The site on this winged helix-turn-helix domain-containing protein posed a problem of mixed chemistry. Its helices and loops placed acidic and basic side chains among aromatic and aliphatic ones, so a binder had to cover nonpolar surface while accommodating charges of both signs.

Target sequence: MDKDNGFPNNKQLREATLIALEELGGSAKTQDINAKVIELLEIPEDIVKLPHPDGVCTLLDYRLRWARTDLKGIRSIENTKRGIWSLVHIQKNDFN

Starting antibody Fv: VH: QVQLQESGAEVMKPGASVKISCKATGYTFTFYFMEWVKQRPGHGLEWIGEILPLIGFTYYNEKFKGKATFTADTSSNTAYMQLSSLTSEDSAVYYCARNDPEGNYWGQGTTLTVSS VL: DIELTQSPATLSVTPGDSVSLSCRASQSIERFLHWYQQKSHESPRLLIKYASQRESGIPSRFSGSGSGTDFTLSINSVETEDFGMYFCQQSDDVPYTFGGGTKLEIK

Predicted complex (target, then binder):
């Protein structure tokens, strides 16, 4: 947890997302992953409830989407089905 | 098409303050971090920090706390960086940038010269 | 802060040569390493993201490799338009940091 403002930084969110996926069996729905991340990082309720101005999701949901996109970028996770994310077991050298 | 347009070059005296602007077009300004980067000849690139205009969240590299202040005007889609108590060490090119998984975009740079 | 050390500081080459530029991180950054090109009087241009993924529009002669602490940018058959500065940048942890750069100059 980033102590300066109580909002988790990108690294904390990425690491917690990987742990959440492991604890959920390696594949899970976005909402279950996000709930587990909130639990793992002990994110205060007042931060969890911060709204996104467009009203559909919270600020934290928005930040967790970026964390998943980064993890996909380094090939640690993949979106195997709409709304479902899965760990990628990297067994090969990742050249090129 | 995403564009970041910075304000023009500045020549300032030591001790003054300057405010550099970065106008964003072609995307939803409030949803993306805007970053600021300093480049001095011979010193490479230094990440100053970032602002999320949506909520005014800022993060500053410790080296620039007290020197740089970020603000954003969501009505004009413009981010600002103010540099205070200028010294010759502040002479540099300053970039705004939007760098995230969806894209990588840089302003054209603002040259700041601090001299007596 | 995560320190990135680039080597060599300068490479002088003839067009057609192939080159490798090194970036070493002071701690593991997994694959959160990105490569930029900067030509004189221009903004940085992203070449490679996540250590090995070419950005859209980047010629195939550019490639990246590595993970953890040791990373390489390779340019196969350098063209005259490739000369300039090359920087690595990490996005694993704030503050984000850049390497000191490698100047690629044409002999």
């Amino acid at each position: 947890m980033d102590k300066d403002n109580g909002f988790p930084n990108n690294k904390q969110l990425r690491e917690a997302t990987l742990i959440a996926l492991e604890e959920l069996g390696g594949s899970a729905k976005t909402q279950d992953i996000n709930a587990k991340v909130i639990e793992l990082l002990e994110i205060p309720e007042d931060i969890v409830k911060l709204p996104h101005p467009d009203g559909v999701c919270t600020l934290l949901d928005y930040r967790l989407r970026w964390a998943r996109t980064d993890l996909k970028g380094i090939r640690s996770i993949e979106n195997t089905k709409r709304g479902i994310w899965s760990l990628v077991h990297i067994q090969k050298n990742d050249f090129n | 098409q995403v564009q970041l347009q910075e304000s023009g070059a500045e020549v300032m005296k030591p001790g003054a303050s300057v405010k550099i602007s970065c106008k964003a077009t072609g995307y939803t300004f409030t949803f993306y971090f805007m970053e600021w980067v300093k480049q001095r000849p011979g010193h490479g690139l230094e990440w100053i920090g970032e602002i999320l205009p949506l909520i005014g969240f800022t993060y500053y590299n410790e080296k620039f706390k007290g020197k740089a202040t970020f603000t954003a005007d969501t009505s004009s889609n413009t981010a600002y960086m103010q540099l205070s108590s200028l010294t010759s060490e502040d002479s540099a090119v300053y970039y705004c940038a939007r760098n995230d998984p969806e894209g990588n975009y840089w302003g054209q740079g603002t040259t700041l010269t601090v001299s007596s | 802060d995560i320190e990135l050390t680039q080597s060599p500081a300068t490479l002088s080459v003839t067009p057609g040569d192939s080159v490798s530029l090194s970036c070493r991180a002071s701690q593991s950054i997994e694959r959160f390493l990105h490569w930029y090109q900067q030509k004189s009087h221009e903004s940085p241009r992203l070449l490679i993201k996540y250590a090995s993924q070419r950005e859209s529009g980047i010629p195939s002669r550019f490639s990246g490799s590595g993970s953890g602490t040791d990373f390489t940018l390779s340019i196969n058959s350098v063209e005259t338009e490739d000369f300039g500065m090359y920087f690595c940048q990490q996005s694993d942890d704030v503050p984000y940091t850049f390497g000191g750069g490698t100047k690629l100059e044409i002999k």

Numbering runs sequentially along each chain, and binder residues are labelled heavy or light. All structures and binding outcomes here were computed rather than measured.

## Trial 1: light D93K

Light D93, in CDR-L3, lay against target K11. With lysine in its place, predicted affinity was far lower than for the starting design, and no reliable binding arrangement emerged. Putting a positive charge beside target K11 probably introduced repulsion.

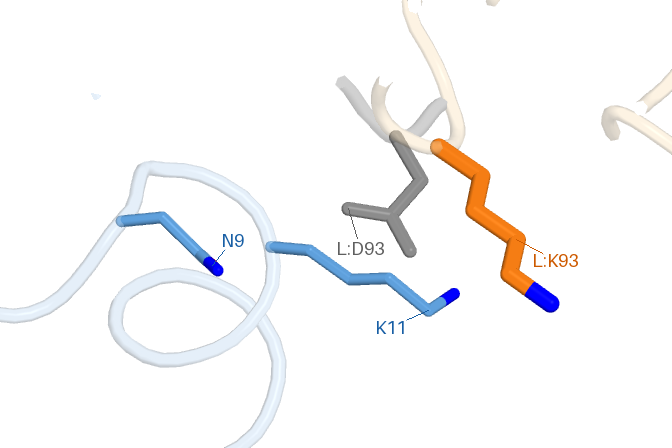
Light D93K is shown near target N9 and K11, with the old side chain gray, the new one orange and target residues blue. Throughout, dashed lines are the polar contacts of just the one model drawn; the text goes by what most predictions agree on, which may be fewer bonds.

## Trial 2: heavy F57Y and light Y50F

Heavy F57, in CDR-H2, touched target N5, while light Y50, in CDR-L2, hydrogen-bonded to target D70 and covered G73 and I74. Adding a hydroxyl to the first and removing one from the second was predicted to impair binding. Both rings kept their packing, but the bond to target D70 disappeared. That loss may have contributed, although neither mutation was tested alone.

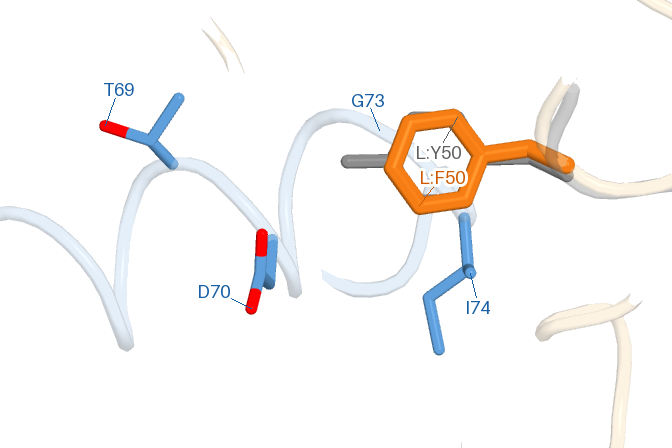
Light Y50F is shown with target T69, D70, G73 and I74.

## Trial 3: light F32Q

Light F32, in CDR-L1, rested against target R14, D70 and I74. Glutamine here gave a far lower predicted affinity. It lost target R14 and the binder shifted, with heavy F33 replacing heavy Y32 against target W66. A flexible amide was probably a poor substitute for a flat ring, which can lie against both arginine and nonpolar surface.

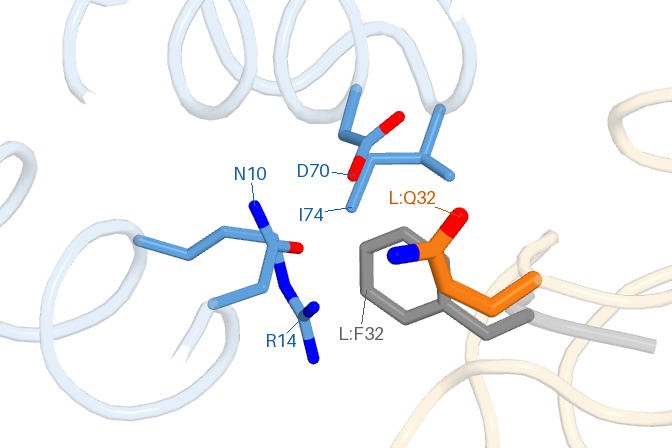
Light F32Q is shown with target N10, R14, D70 and I74.

## Trial 4: heavy F33Y and light Y50L

Heavy F33, in CDR-H1, contacted target R63 and became tyrosine, while light Y50, beside target D70, G73 and I74, became leucine. Predicted affinity was essentially unchanged, and the starting design stayed. Heavy Y33 only grazed target F7, P8 and R63, light L50 retained just G73, and heavy P101 lost T69. The thinner contacts did not explain the outcome, but they showed that a design could lose the bond to target D70 without a net penalty.

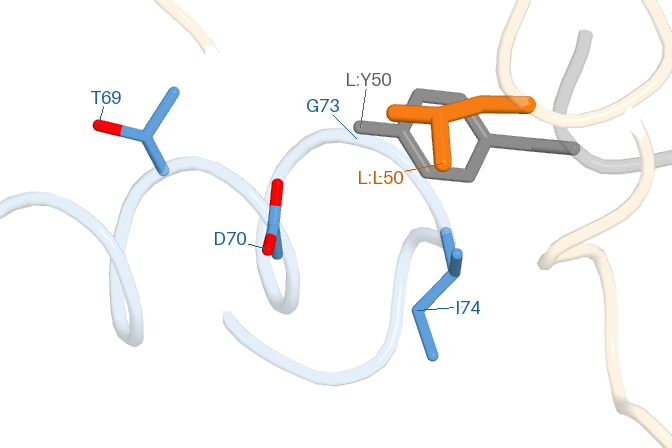
Light Y50L is shown with target T69, D70, G73 and I74.

## Trial 5: light R31Y

Light R31, in CDR-L1, lay against target I74 and hydrogen-bonded to its backbone. Tyrosine was predicted to impair binding severely. The complex could not be modelled with confidence, leaving the cause uncertain, though a rigid ring may have been unable to follow arginine's flexible path.

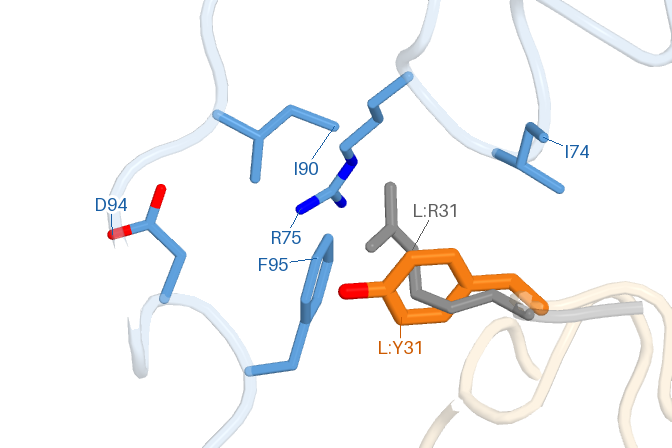
Light R31Y is shown with target I74, R75, I90, D94 and F95.

## Trial 6: heavy Y59T

Heavy Y59, in CDR-H2, had no consistent contact with the target. Predicted affinity was higher with threonine, and this design became the running best. Heavy T59 made no consistent contact either, so any benefit may have been indirect, perhaps through giving the loop more room.

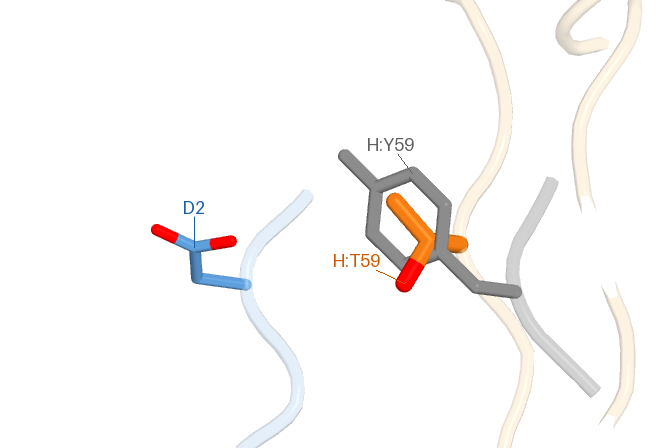
Heavy Y59T is shown near target D2.

## Trial 7: light D93G

Light D93, which leaned on target K11, was next replaced by glycine. Predicted affinity was lower than for the running best. The contact vanished, and the loop may also have loosened. Together with the lysine result, this suggested that aspartate was useful beside the positive charge, even without a salt bridge.

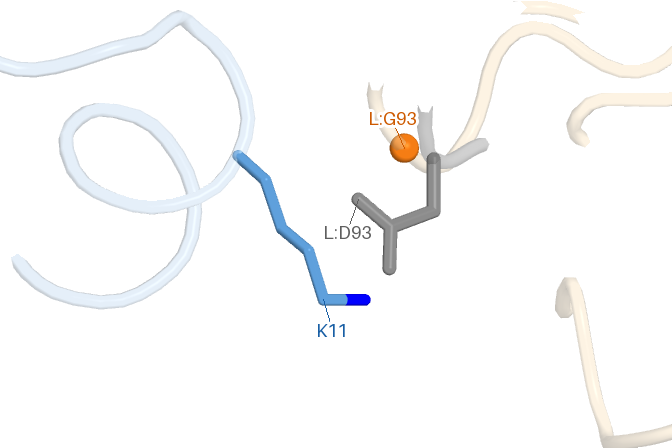
Light D93G is shown near target K11.

## Trial 8: heavy P101K and light F32M

Heavy P101, in CDR-H3, sat against target W66 and T69, and light F32 against R14, D70 and I74. Changing them to lysine and methionine, respectively, was predicted to impair binding. Heavy K101 kept its contacts but brought positive charge near target R65, while light M32 lost R14, as glutamine had. Either change could have been responsible.

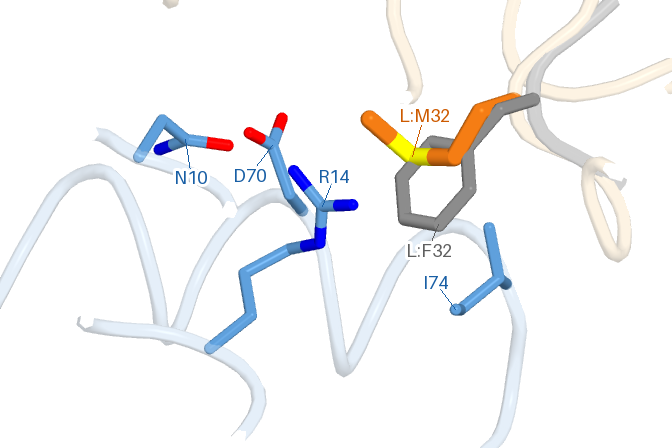
Light F32M is shown with target N10, R14, D70 and I74.

## Trial 9: light Y50W

Light Y50, bonded to target D70 and lying over G73 and I74, was enlarged to tryptophan. Predicted affinity stayed about level, so tyrosine was retained. The indole preserved these interactions and reached target T69. Elsewhere, heavy Y32 gained packing and a hydrogen bond with target Y62, while light Q53 lost its bond to the G73 backbone. Another aromatic hydrogen-bond donor apparently served equally well.

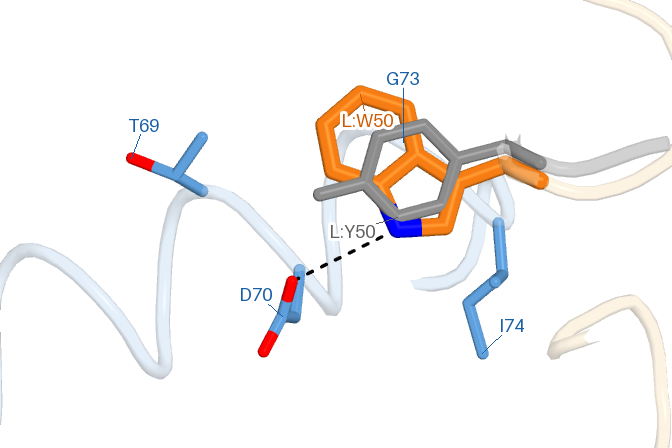
Light Y50W is shown with target T69, D70, G73 and I74.

## Trial 10: light R31N

In the running best, light R31 touched target I74 without the earlier backbone bond. Shortening it to asparagine made predicted affinity much lower. Light N31 still touched target I74, so the contacts did not account for the drop. Arginine's length or charge may have mattered, since tyrosine had also fared badly.

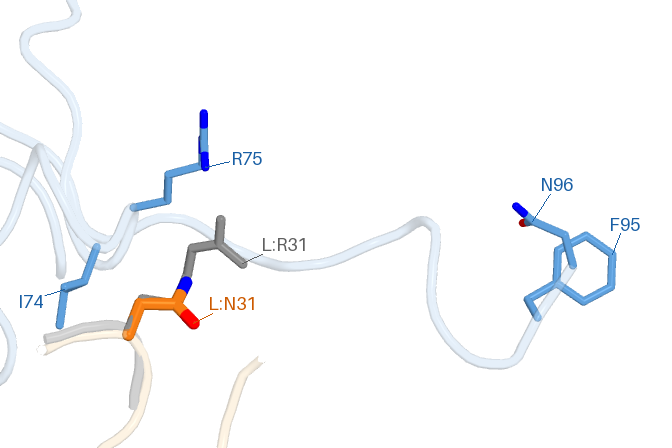
Light R31N is shown with target I74, R75, F95 and N96.

## Trial 11: heavy Y32R and light F32W

Heavy Y32, in CDR-H1, lay on target W66 and became arginine, while light F32, against target R14, D70 and I74, became tryptophan. The pair was predicted to impair binding greatly. Heavy R32 traded target W66 for a hydrogen bond to Y62. Light W32 kept the old contacts and added target L71, and light S91 gained a backbone bond to R14, but light E30 lost I74. Lost aromatic packing or crowding by the larger ring might have outweighed the gains.

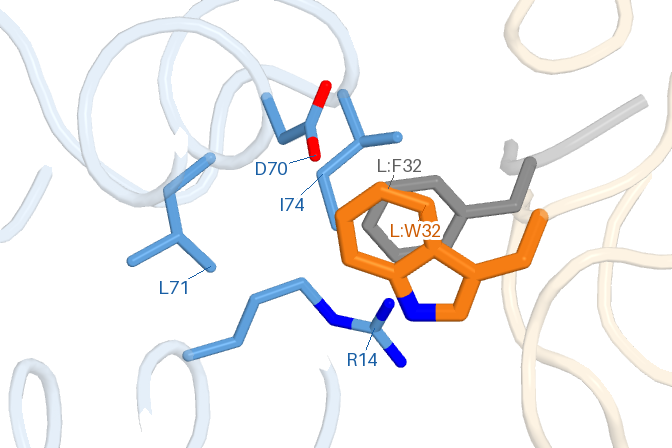
Light F32W is shown with target R14, D70, L71 and I74.

## Trial 12: light S52H

Light S52, in CDR-L2, hydrogen-bonded to target R75. Histidine left predicted affinity much the same and was not kept. It had no lasting target contact, suggesting that the serine's bond contributed little, as is common when water competes for polar groups.

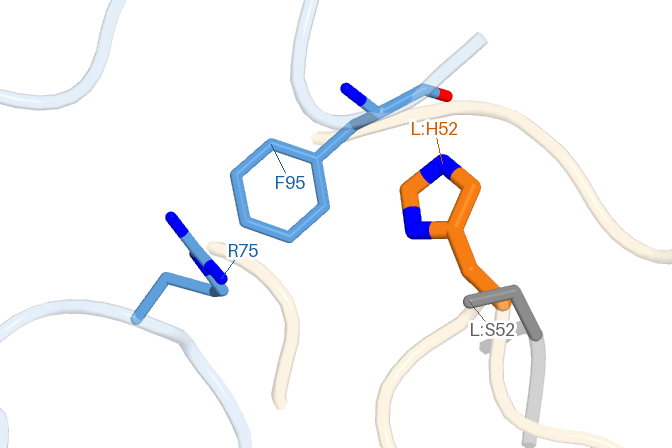
Light S52H is shown near target R75 and F95.

## Trial 13: light Y50D

Aspartate replaced light Y50, which had bonded to target D70 and covered G73 and I74. Predicted affinity was far lower. Light D50 still reached target G73 and I74 but lost D70 entirely. A carboxylate probably suited neither the neighbouring acid nor the nonpolar patch.

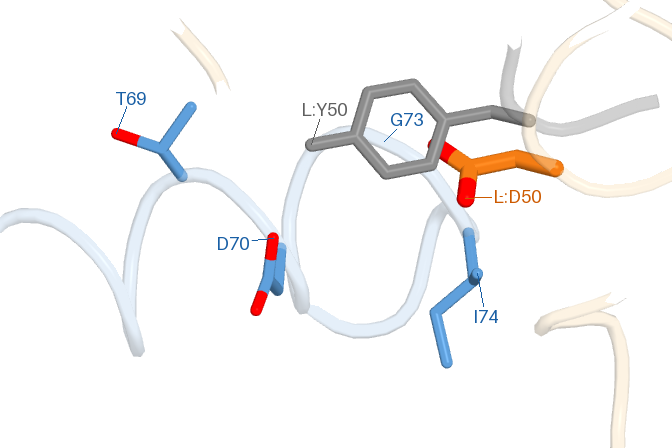
Light Y50D is shown with target T69, D70, G73 and I74.

## Trial 14: heavy L54F

Heavy L54, in CDR-H2, only brushed target P51 in the running best. Phenylalanine was predicted to improve binding and joined heavy Y59T in the new running best. Both heavy F54 and heavy T30 now met target P53, although heavy F31 lost Y62 and heavy Y32 lost W66. Aromatic faces pack well against proline rings, which plausibly explained the gain.

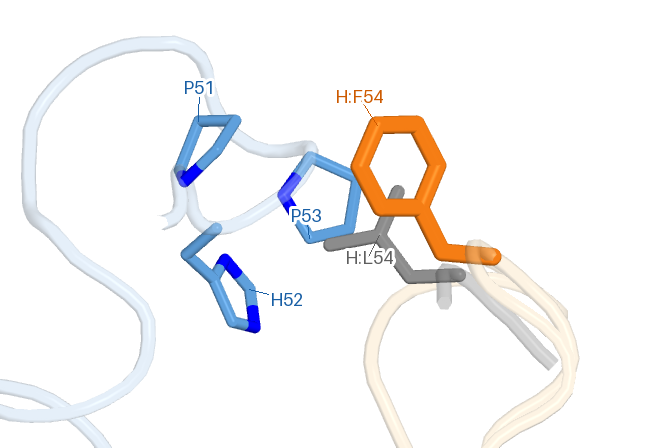
Heavy L54F is shown with target P51, H52 and P53, with the old binder laid onto the new pose.

## Trial 15: light Y50T and light D92E

Light Y50, against target D70, G73 and I74, became threonine. Light D92, in CDR-L3, which formed salt bridges with target K11 and R14 and a backbone bond to R14, became glutamate. Together they gave a much lower predicted affinity. Light T50 kept only target I74, while light E92 preserved its bonds but approached the like charge of target E15. Heavy Y32 regained target W66, and light S52 lost R75. Reduced coverage and repulsion were both plausible causes.

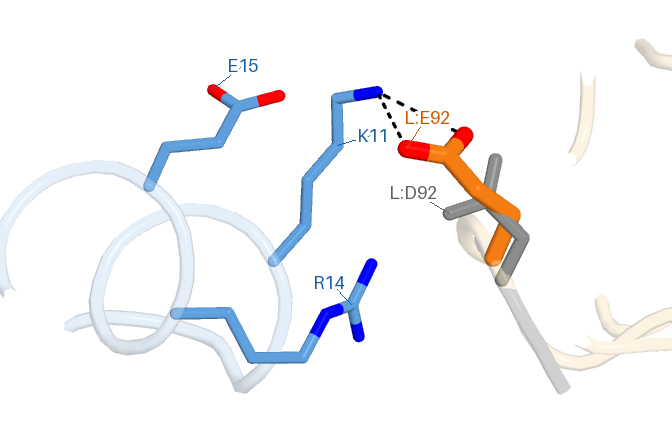
Light D92E is shown with target K11, R14 and E15.

## Trial 16: light Y50K

Light Y50, the hydrogen-bond partner of target D70, was exchanged for lysine. This was predicted to impair binding sharply. Light K50 nevertheless formed a salt bridge with target D70 and still touched G73 and I74, while light S52 lost R75. The ion pair probably could not repay the cost of stripping water from a charge beside nonpolar surface.

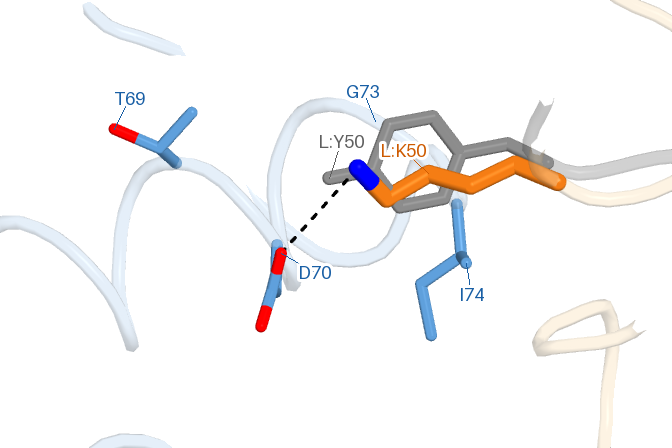
Light Y50K is shown with target T69, D70, G73 and I74.

## Trial 17: light S91G and light V94E

In CDR-L3, light S91 skimmed target R14 and light V94 had no regular target contact. With glycine and glutamate in their respective places, predicted affinity was higher, and both were kept. Light G91 still skimmed target R14, and light E94 only grazed N9. Elsewhere, heavy F33 gained target Y62, heavy T58 a backbone bond to N5, and light D92 packing on K11, while heavy T30 lost P53 and light S52 lost R75. The loop may have settled better or benefited from extra negative charge near the basic helix, but neither mutation could be credited alone.

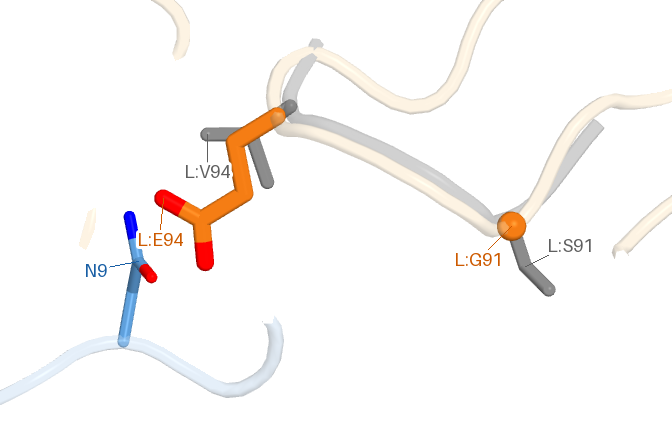
Light S91G and light V94E are shown near target N9.

## What the target wanted

The overall best design carried heavy Y59T and L54F with light S91G and V94E. Its predicted affinity was far higher than at the start, and its interface was modelled with confidence.

Final sequence: VH: QVQLQESGAEVMKPGASVKISCKATGYTFTFYFMEWVKQRPGHGLEWIGEILPFIGFTTYNEKFKGKATFTADTSSNTAYMQLSSLTSEDSAVYYCARNDPEGNYWGQGTTLTVSS VL: DIELTQSPATLSVTPGDSVSLSCRASQSIERFLHWYQQKSHESPRLLIKYASQRESGIPSRFSGSGSGTDFTLSINSVETEDFGMYFCQQGDDEPYTFGGGTKLEIK

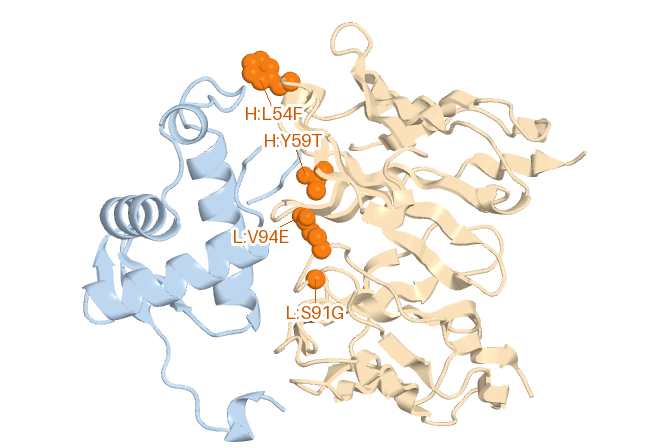
The final complex is shown with the target pale blue, the binder pale orange and side chains that differ from the start as orange spheres.

On the light chain, the predictions favored aspartates at 92 and 93 facing the basic patch of target K11 and R14, and glycine at 91 paired with glutamate at 94. Around target D70 and I74, they favored phenylalanine at light 32, arginine at light 31, and a large uncharged residue at light 50, where tyrosine and tryptophan performed alike.

On the heavy chain, they favored an aromatic ring at 54 against target P53 and a small threonine at 59, which hydrogen-bonded to target D2 in the final model. Heavy F33 and P101 covered target W66, heavy F31 the H52 loop, and heavy F57 N5 and F7, while heavy K65 paired with target D4, though none of these was tested alone.

The predictions argued against positive charge beside target K11, either charge at light 50, giving up the ring at light 32, and replacing light R31 with tyrosine or asparagine. They also cautioned against trusting a new contact by itself, since even a salt bridge could accompany much lower predicted affinity.